Nanobody mutations at an interface with the PGDYG protein

The surface of the PGDYG protein covered by the starting nanobody comprised short helices, a stretch of strands and an acidic loop. It offered nonpolar side chains, accessible backbone and scattered negative charges.

Target sequence: MNYKVEVKCQAVQFDGNLVNMPNWFLDRFAVAKQNNEWLLFDDDNGESVIQLGDYVVLYPDDGLEIVPADVFATRFTAYA

Starting nanobody: QVQLQESGGGLVQPGGSLRLSCAASGRVRSINPASWFRQAPGKEREFVATATFNLGRSFYADSVQGRFTVSRDNAKNTVYLQMNSLKPEDTAVYYCAIRVTLRSGERRGYWGQGTQVTVSS

All structures and binding outcomes described here were computer predictions, not measurements. Residues were numbered sequentially along each chain, without an antibody numbering scheme. Every mutation was in the nanobody, and each mutant was made from and compared with the current lead, initially the starting design.

The mutation p.Arg99Lys replaced a CDR3 arginine that hydrogen-bonded to the target's Arg28 backbone and formed a salt bridge with its Asp43. Predicted binding was about the same, and the lead was unchanged. Lysine lost the hydrogen bond but kept the salt bridge and lay against target Asp27 and Arg28, which may have compensated.

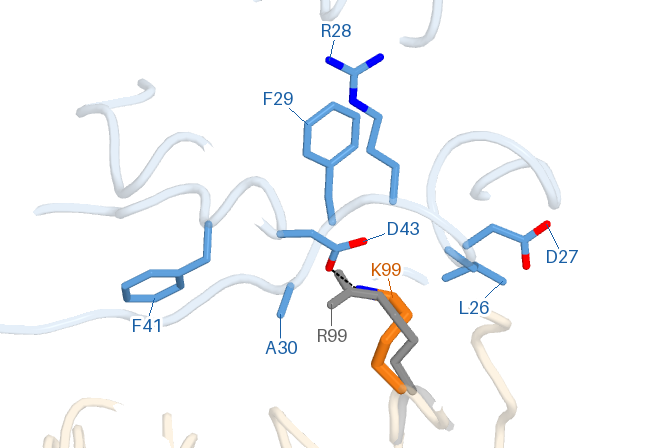
The p.Arg99Lys site near target Asp27, Arg28 and Asp43, with the old side chain gray, the new one orange and target residues blue. Only one of the repeated predictions is pictured each time, with dashes for its possible hydrogen bonds; the text follows the consensus of the predictions, so the two can differ.

In p.Thr52Ser/p.Arg108Ile/p.Gly109Ile, the CDR2 threonine had touched target Phe41, while in CDR3 the arginine's charge and the glycine's backbone had engaged target Asp27. This mutant was a poorer predicted binder. Ser52 left Phe41, Ile108 could form no salt bridge, and Ile109 met target Leu26 without the backbone hydrogen bond. Any of these changes could have contributed.

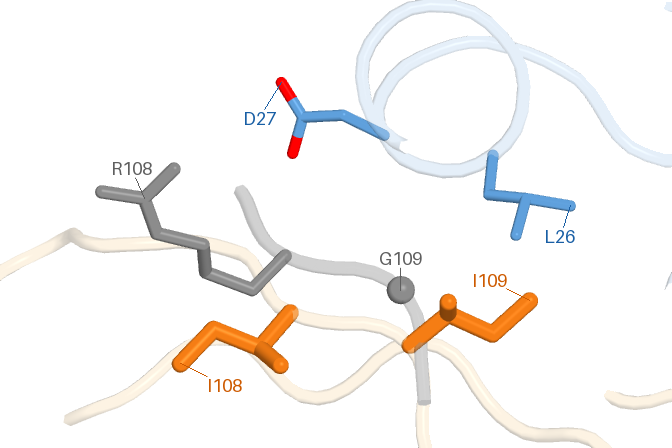
The p.Arg108Ile and p.Gly109Ile sites with target Leu26 and Asp27.

On its own, p.Gly109Ala added a methyl group to the residue whose backbone bonded to target Asp27. The result was a poorer predicted binder. The bond survived, but alanine now touched target Leu26, suggesting a tight fit.

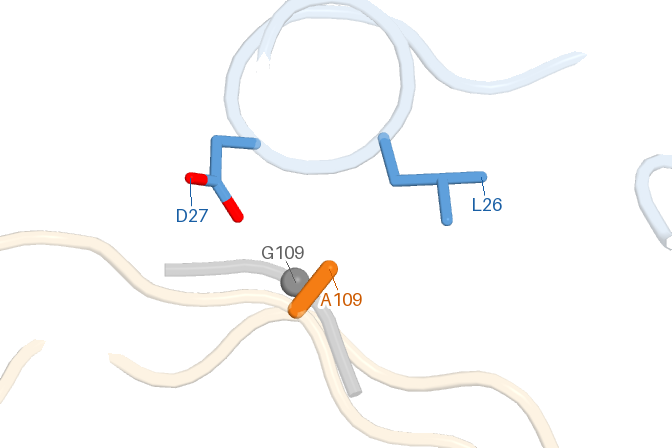
The p.Gly109Ala site with target Leu26 and Asp27.

The mutant p.Arg57His/p.Phe59Arg/p.Arg108Leu changed arginines paired with target Glu47 and Asp27, plus a CDR2 ring resting on target Ala32, Gln34, Leu39 and Phe41. It was a far poorer predicted binder, with no reliable pose. Removing salt bridges and putting a charge on a largely nonpolar patch were both plausible causes.

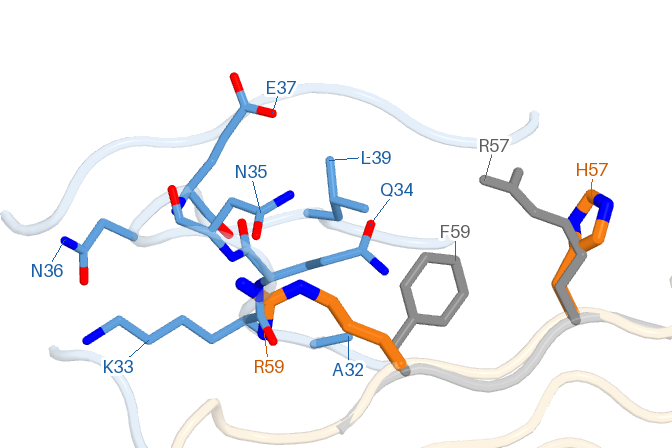
The p.Arg57His and p.Phe59Arg sites, laid onto the earlier design's pose, near target Ala32, Gln34 and Leu39.

Next, p.Phe59Leu/p.Arg99Lys altered the same ring along with the arginine paired with target Asp43. A far poorer predicted binder resulted, and its position on the target was uncertain. Since Lys99 alone had been tolerated, suspicion fell on Leu59, which probably covered the patch less fully than a ring.

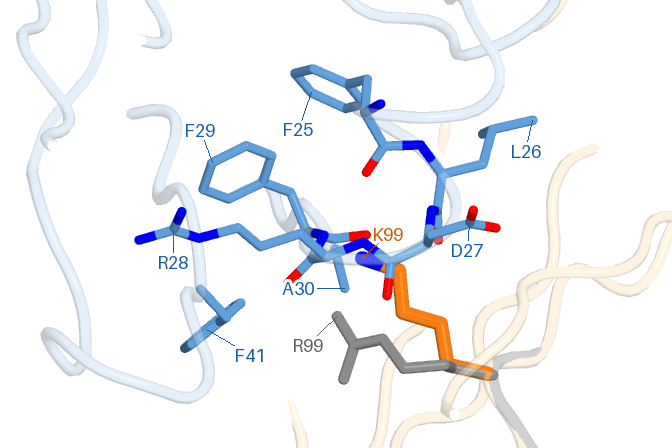
The p.Arg99Lys site, laid onto the earlier design's pose, near target Asp27, Arg28 and Phe29.

With p.Gly109Ser, a small polar side chain replaced the glycine bonded to target Asp27. The mutant was a far poorer predicted binder and had no dependable pose. A hydroxyl may have been hard to accommodate beside target Leu26.

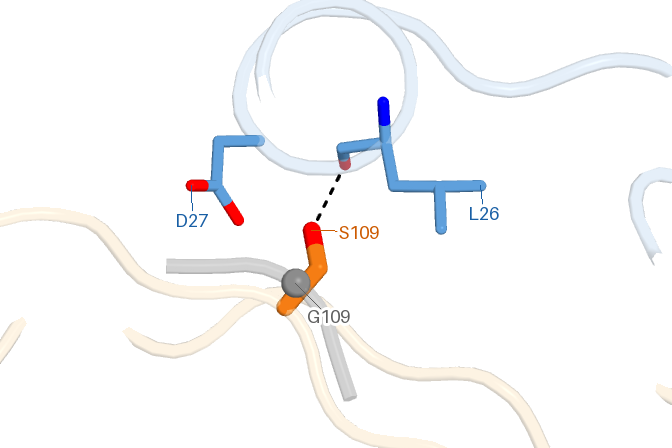
The p.Gly109Ser site with target Leu26 and Asp27.

The CDR2 threonine replaced in p.Thr50Phe had hydrogen-bonded to the target's Val31 backbone and touched its Ala32. This too was a far poorer predicted binder. No convincing complex emerged, perhaps because a rigid ring could not fit so close to the target strand.

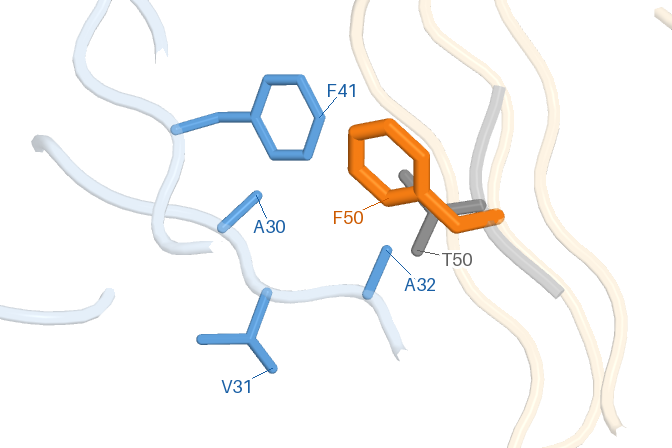
The p.Thr50Phe site with target Ala30, Val31, Ala32 and Phe41.

The mutant p.Pro33Phe/p.Thr50Met changed that threonine together with a CDR1 proline that touched target Ala30. It was a better predicted binder and became the current lead. Phe33 spread across target Phe29, Ala30, Phe41 and Asp42, while Met50 gave up the hydrogen bond and lay against target Ala30, Ala32 and Phe41. Broader nonpolar contact probably helped, although the mutations' shares could not be separated.

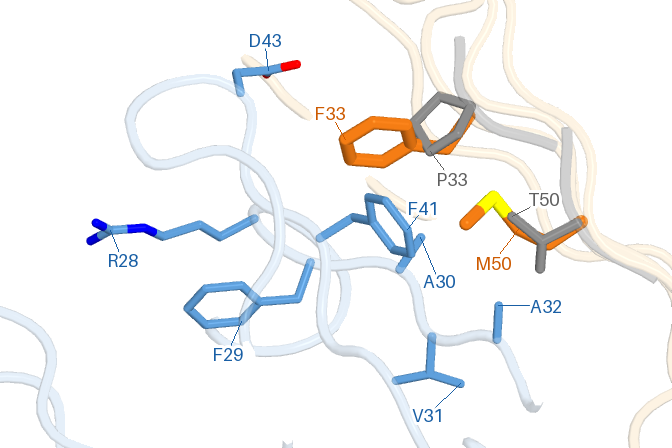
The p.Pro33Phe and p.Thr50Met sites near target Phe29, Ala30, Ala32 and Phe41.

In this lead, p.Gly109Ala again replaced the glycine bonded to target Asp27. It gave a poorer predicted binder. As before, alanine kept the bond and met target Leu26, consistent with crowding.

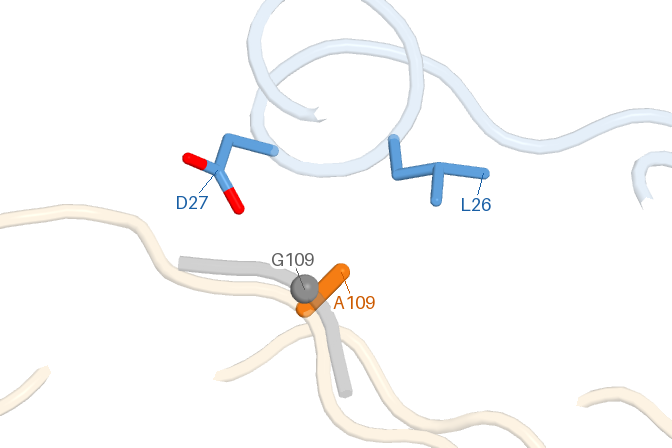
The p.Gly109Ala site beside target Leu26 and Asp27.

The mutation p.Asn54His affected a CDR2 residue that only grazed target Asp43. The mutant was an essentially equivalent predicted binder and was not retained. Histidine's contact was just as faint, which probably explained the indifference.

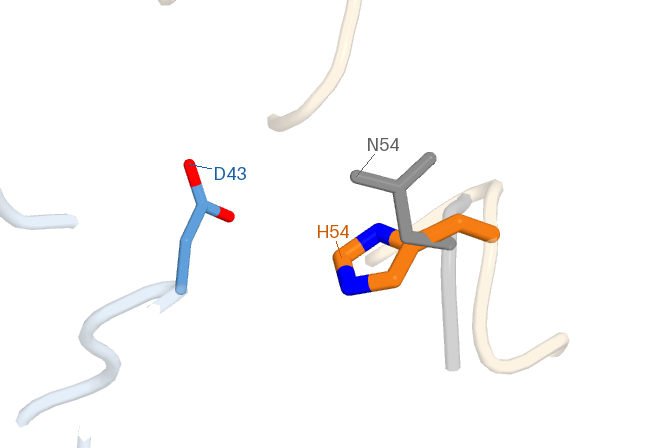
The p.Asn54His site with target Asp43.

In p.Met50Val/p.Arg99Asn/p.Arg108Lys, the methionine had rested on target Ala30, Ala32 and Phe41. Arg99 had by then been bonding to the target's Asp27 backbone as well as Asp43, and Arg108 had paired with the Asp27 side chain. A better predicted binder emerged and took over as the current lead. Val50 only brushed the target, Lys108 kept the salt bridge, and Asn99 lost the Asp43 pairing but hydrogen-bonded to the backbone of target Leu26 and Asp27. The binder's Leu55 also settled onto target Phe41 and Gly46, and its Asn54 onto Asp43. Shorter side chains may have allowed closer seating, but no single mutation could be credited.

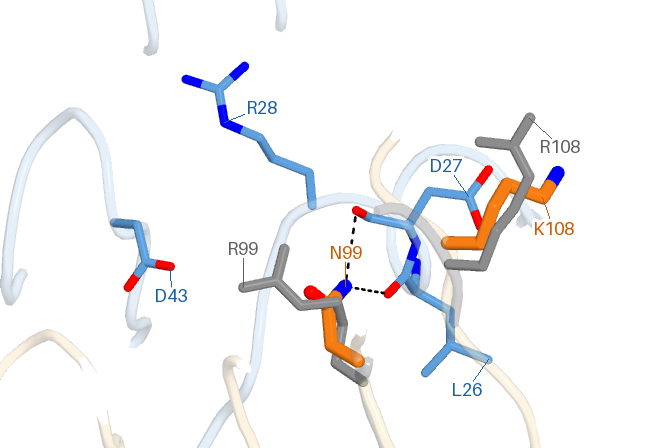
The p.Arg99Asn and p.Arg108Lys sites with target Leu26, Asp27, Arg28 and Asp43.

The mutation p.Val50Tyr enlarged a residue in light contact with target Ala30, Val31, Ala32 and Phe41. It yielded a far poorer predicted binder that could not be placed reliably. Together with the phenylalanine result, this suggested room for aliphatic side chains but not a ring.

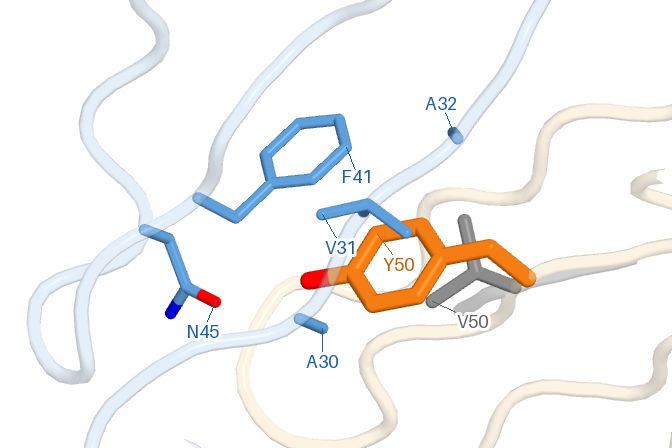
The p.Val50Tyr site near target Ala30, Val31, Ala32 and Phe41.

Within CDR3, p.Asn99Tyr/p.Arg107Asn/p.Tyr110Val changed the asparagine bonded to the target backbone, an arginine near target Arg28 and paired with Asp44, and a tyrosine without lasting contact. The mutant was a far poorer predicted binder, lacking a trustworthy pose. Bulk at position 99, loss of charge or an altered loop shape could each have been responsible.

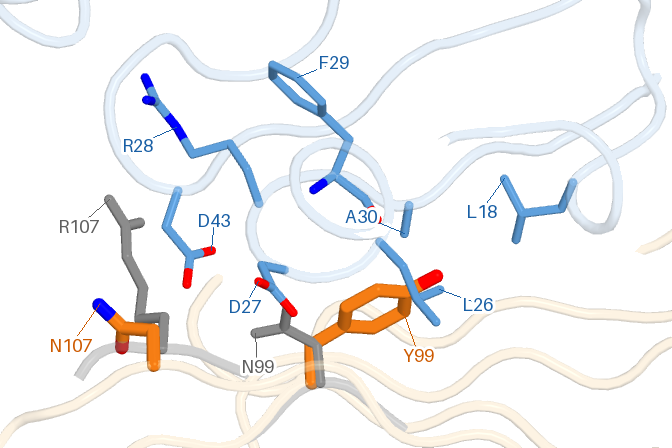
The p.Asn99Tyr and p.Arg107Asn sites, laid onto the earlier design's pose, near target Leu26, Asp27, Arg28 and Asp43.

The combination p.Val50Tyr/p.Leu55His/p.Asn99Tyr replaced the valine facing the target strand, the leucine on target Phe41 and Gly46, and the backbone-bonding asparagine. Again the outcome was a far poorer predicted binder with an unresolved pose. Tyr50 alone had done as much, so little could be inferred about the other mutations.

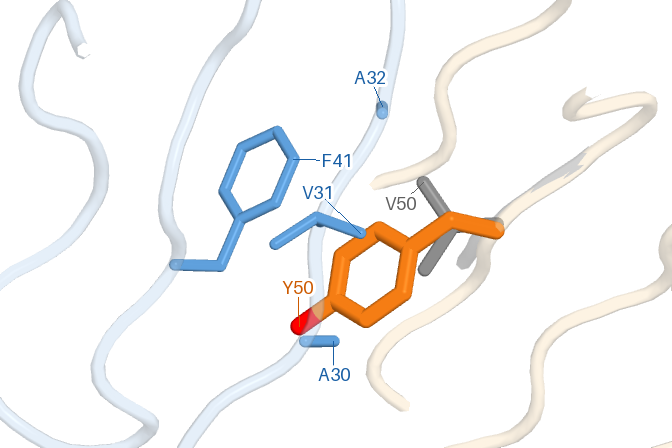
The p.Val50Tyr site with target Ala30, Val31, Ala32 and Phe41.

In p.Phe33Leu, the outgoing CDR1 ring had covered target Phe29, Ala30, Phe41, Asp42 and Asp43. This mutant was a far poorer predicted binder. Leucine reached only Ala30 and Phe41, and neighboring contacts shifted, with the binder's Leu55 leaving Phe41. The ring's breadth therefore appeared to matter more than hydrophobicity alone.

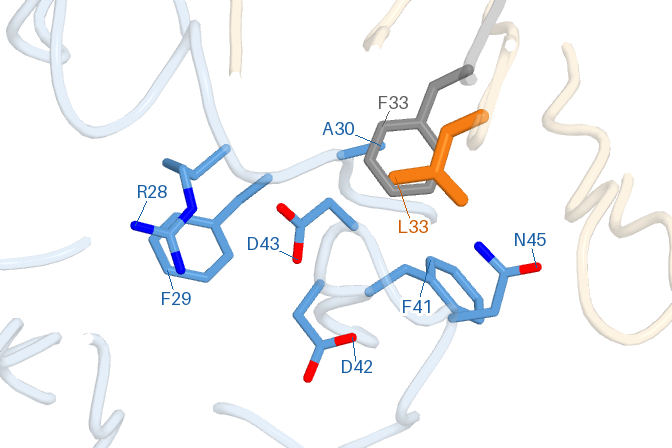
The p.Phe33Leu site near target Phe29, Ala30, Phe41, Asp42 and Asp43.

The mutation p.Gly109Ala was then made in the current lead, where the glycine still bonded to target Asp27. It produced a better predicted binder and was carried forward. Alanine kept the bond, this time without pressing on target Leu26. The binder's Asn32, Val50 and Arg107 gained contacts with target Asp43, Phe41 and Asp42, respectively, while framework contacts with target Val19 were lost. The intervening mutations may have repositioned CDR3 enough to admit a methyl group.

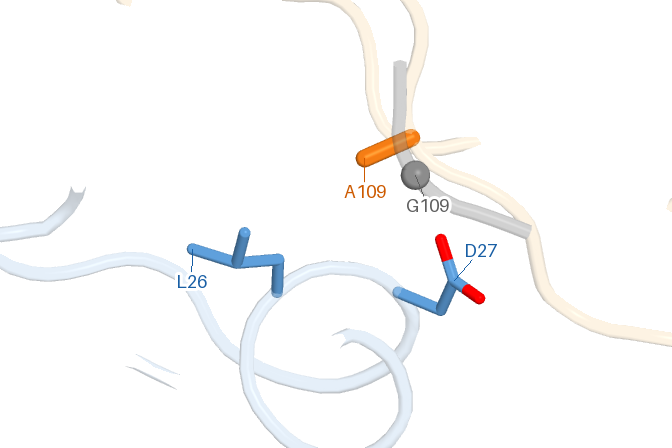
The p.Gly109Ala site near target Leu26 and Asp27.

The mutant p.Leu55Asn/p.Lys108His replaced the leucine on target Phe41 and Gly46 and the lysine paired with target Asp27. It was a far poorer predicted binder. Asn55 held no lasting contact, and histidine, usually uncharged, touched Asp27 without a salt bridge. Either loss, or both, could have explained the decline.

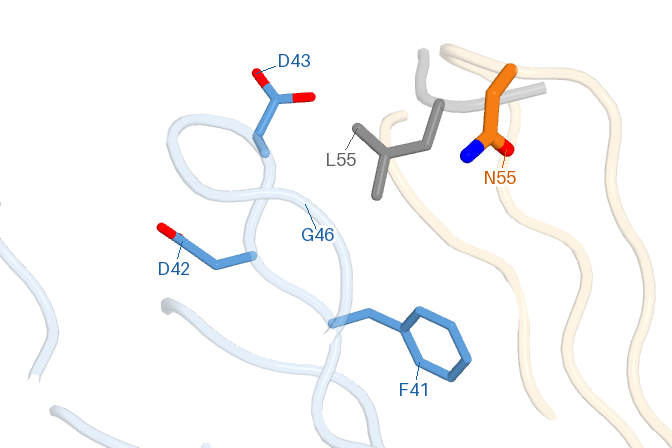
The p.Leu55Asn site near target Phe41 and Gly46.

The best design overall was p.Pro33Phe/p.Thr50Val/p.Arg99Asn/p.Arg108Lys/p.Gly109Ala, a far better predicted binder than the starting nanobody, with a confidently modelled interface.

Final nanobody: QVQLQESGGGLVQPGGSLRLSCAASGRVRSINFASWFRQAPGKEREFVAVATFNLGRSFYADSVQGRFTVSRDNAKNTVYLQMNSLKPEDTAVYYCAINVTLRSGERKAYWGQGTQVTVSS

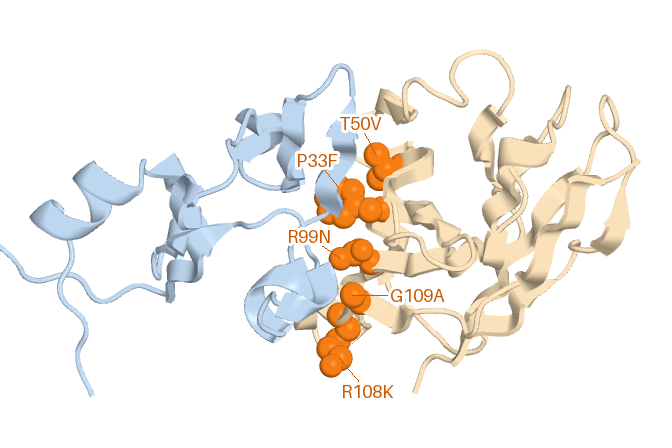
The whole final complex, with the target pale blue, the binder pale orange and side chains differing from the start as orange spheres.

Overall, the predictions favored nonpolar coverage of the target's Ala30, Ala32, Leu39 and Phe41, provided by binder rings at 33 and 59, a compact valine at 50 and leucine at 55. Around this patch, the best design placed positive charges at binder positions 57, 107 and 108, facing target Glu47, Asp42/Asp44 and Asp27, respectively, and used Asn99 to hydrogen-bond to the target backbone. Binder position 109 favored a very small residue that preserved its backbone bond to target Asp27, with alanine helping only where it cleared target Leu26. The predictions argued against a ring at 50, leucine in place of Phe33 and serine at 109. They also disfavored replacing Phe59 or Leu55 and removing the positive charges, although those changes were tested only in combinations.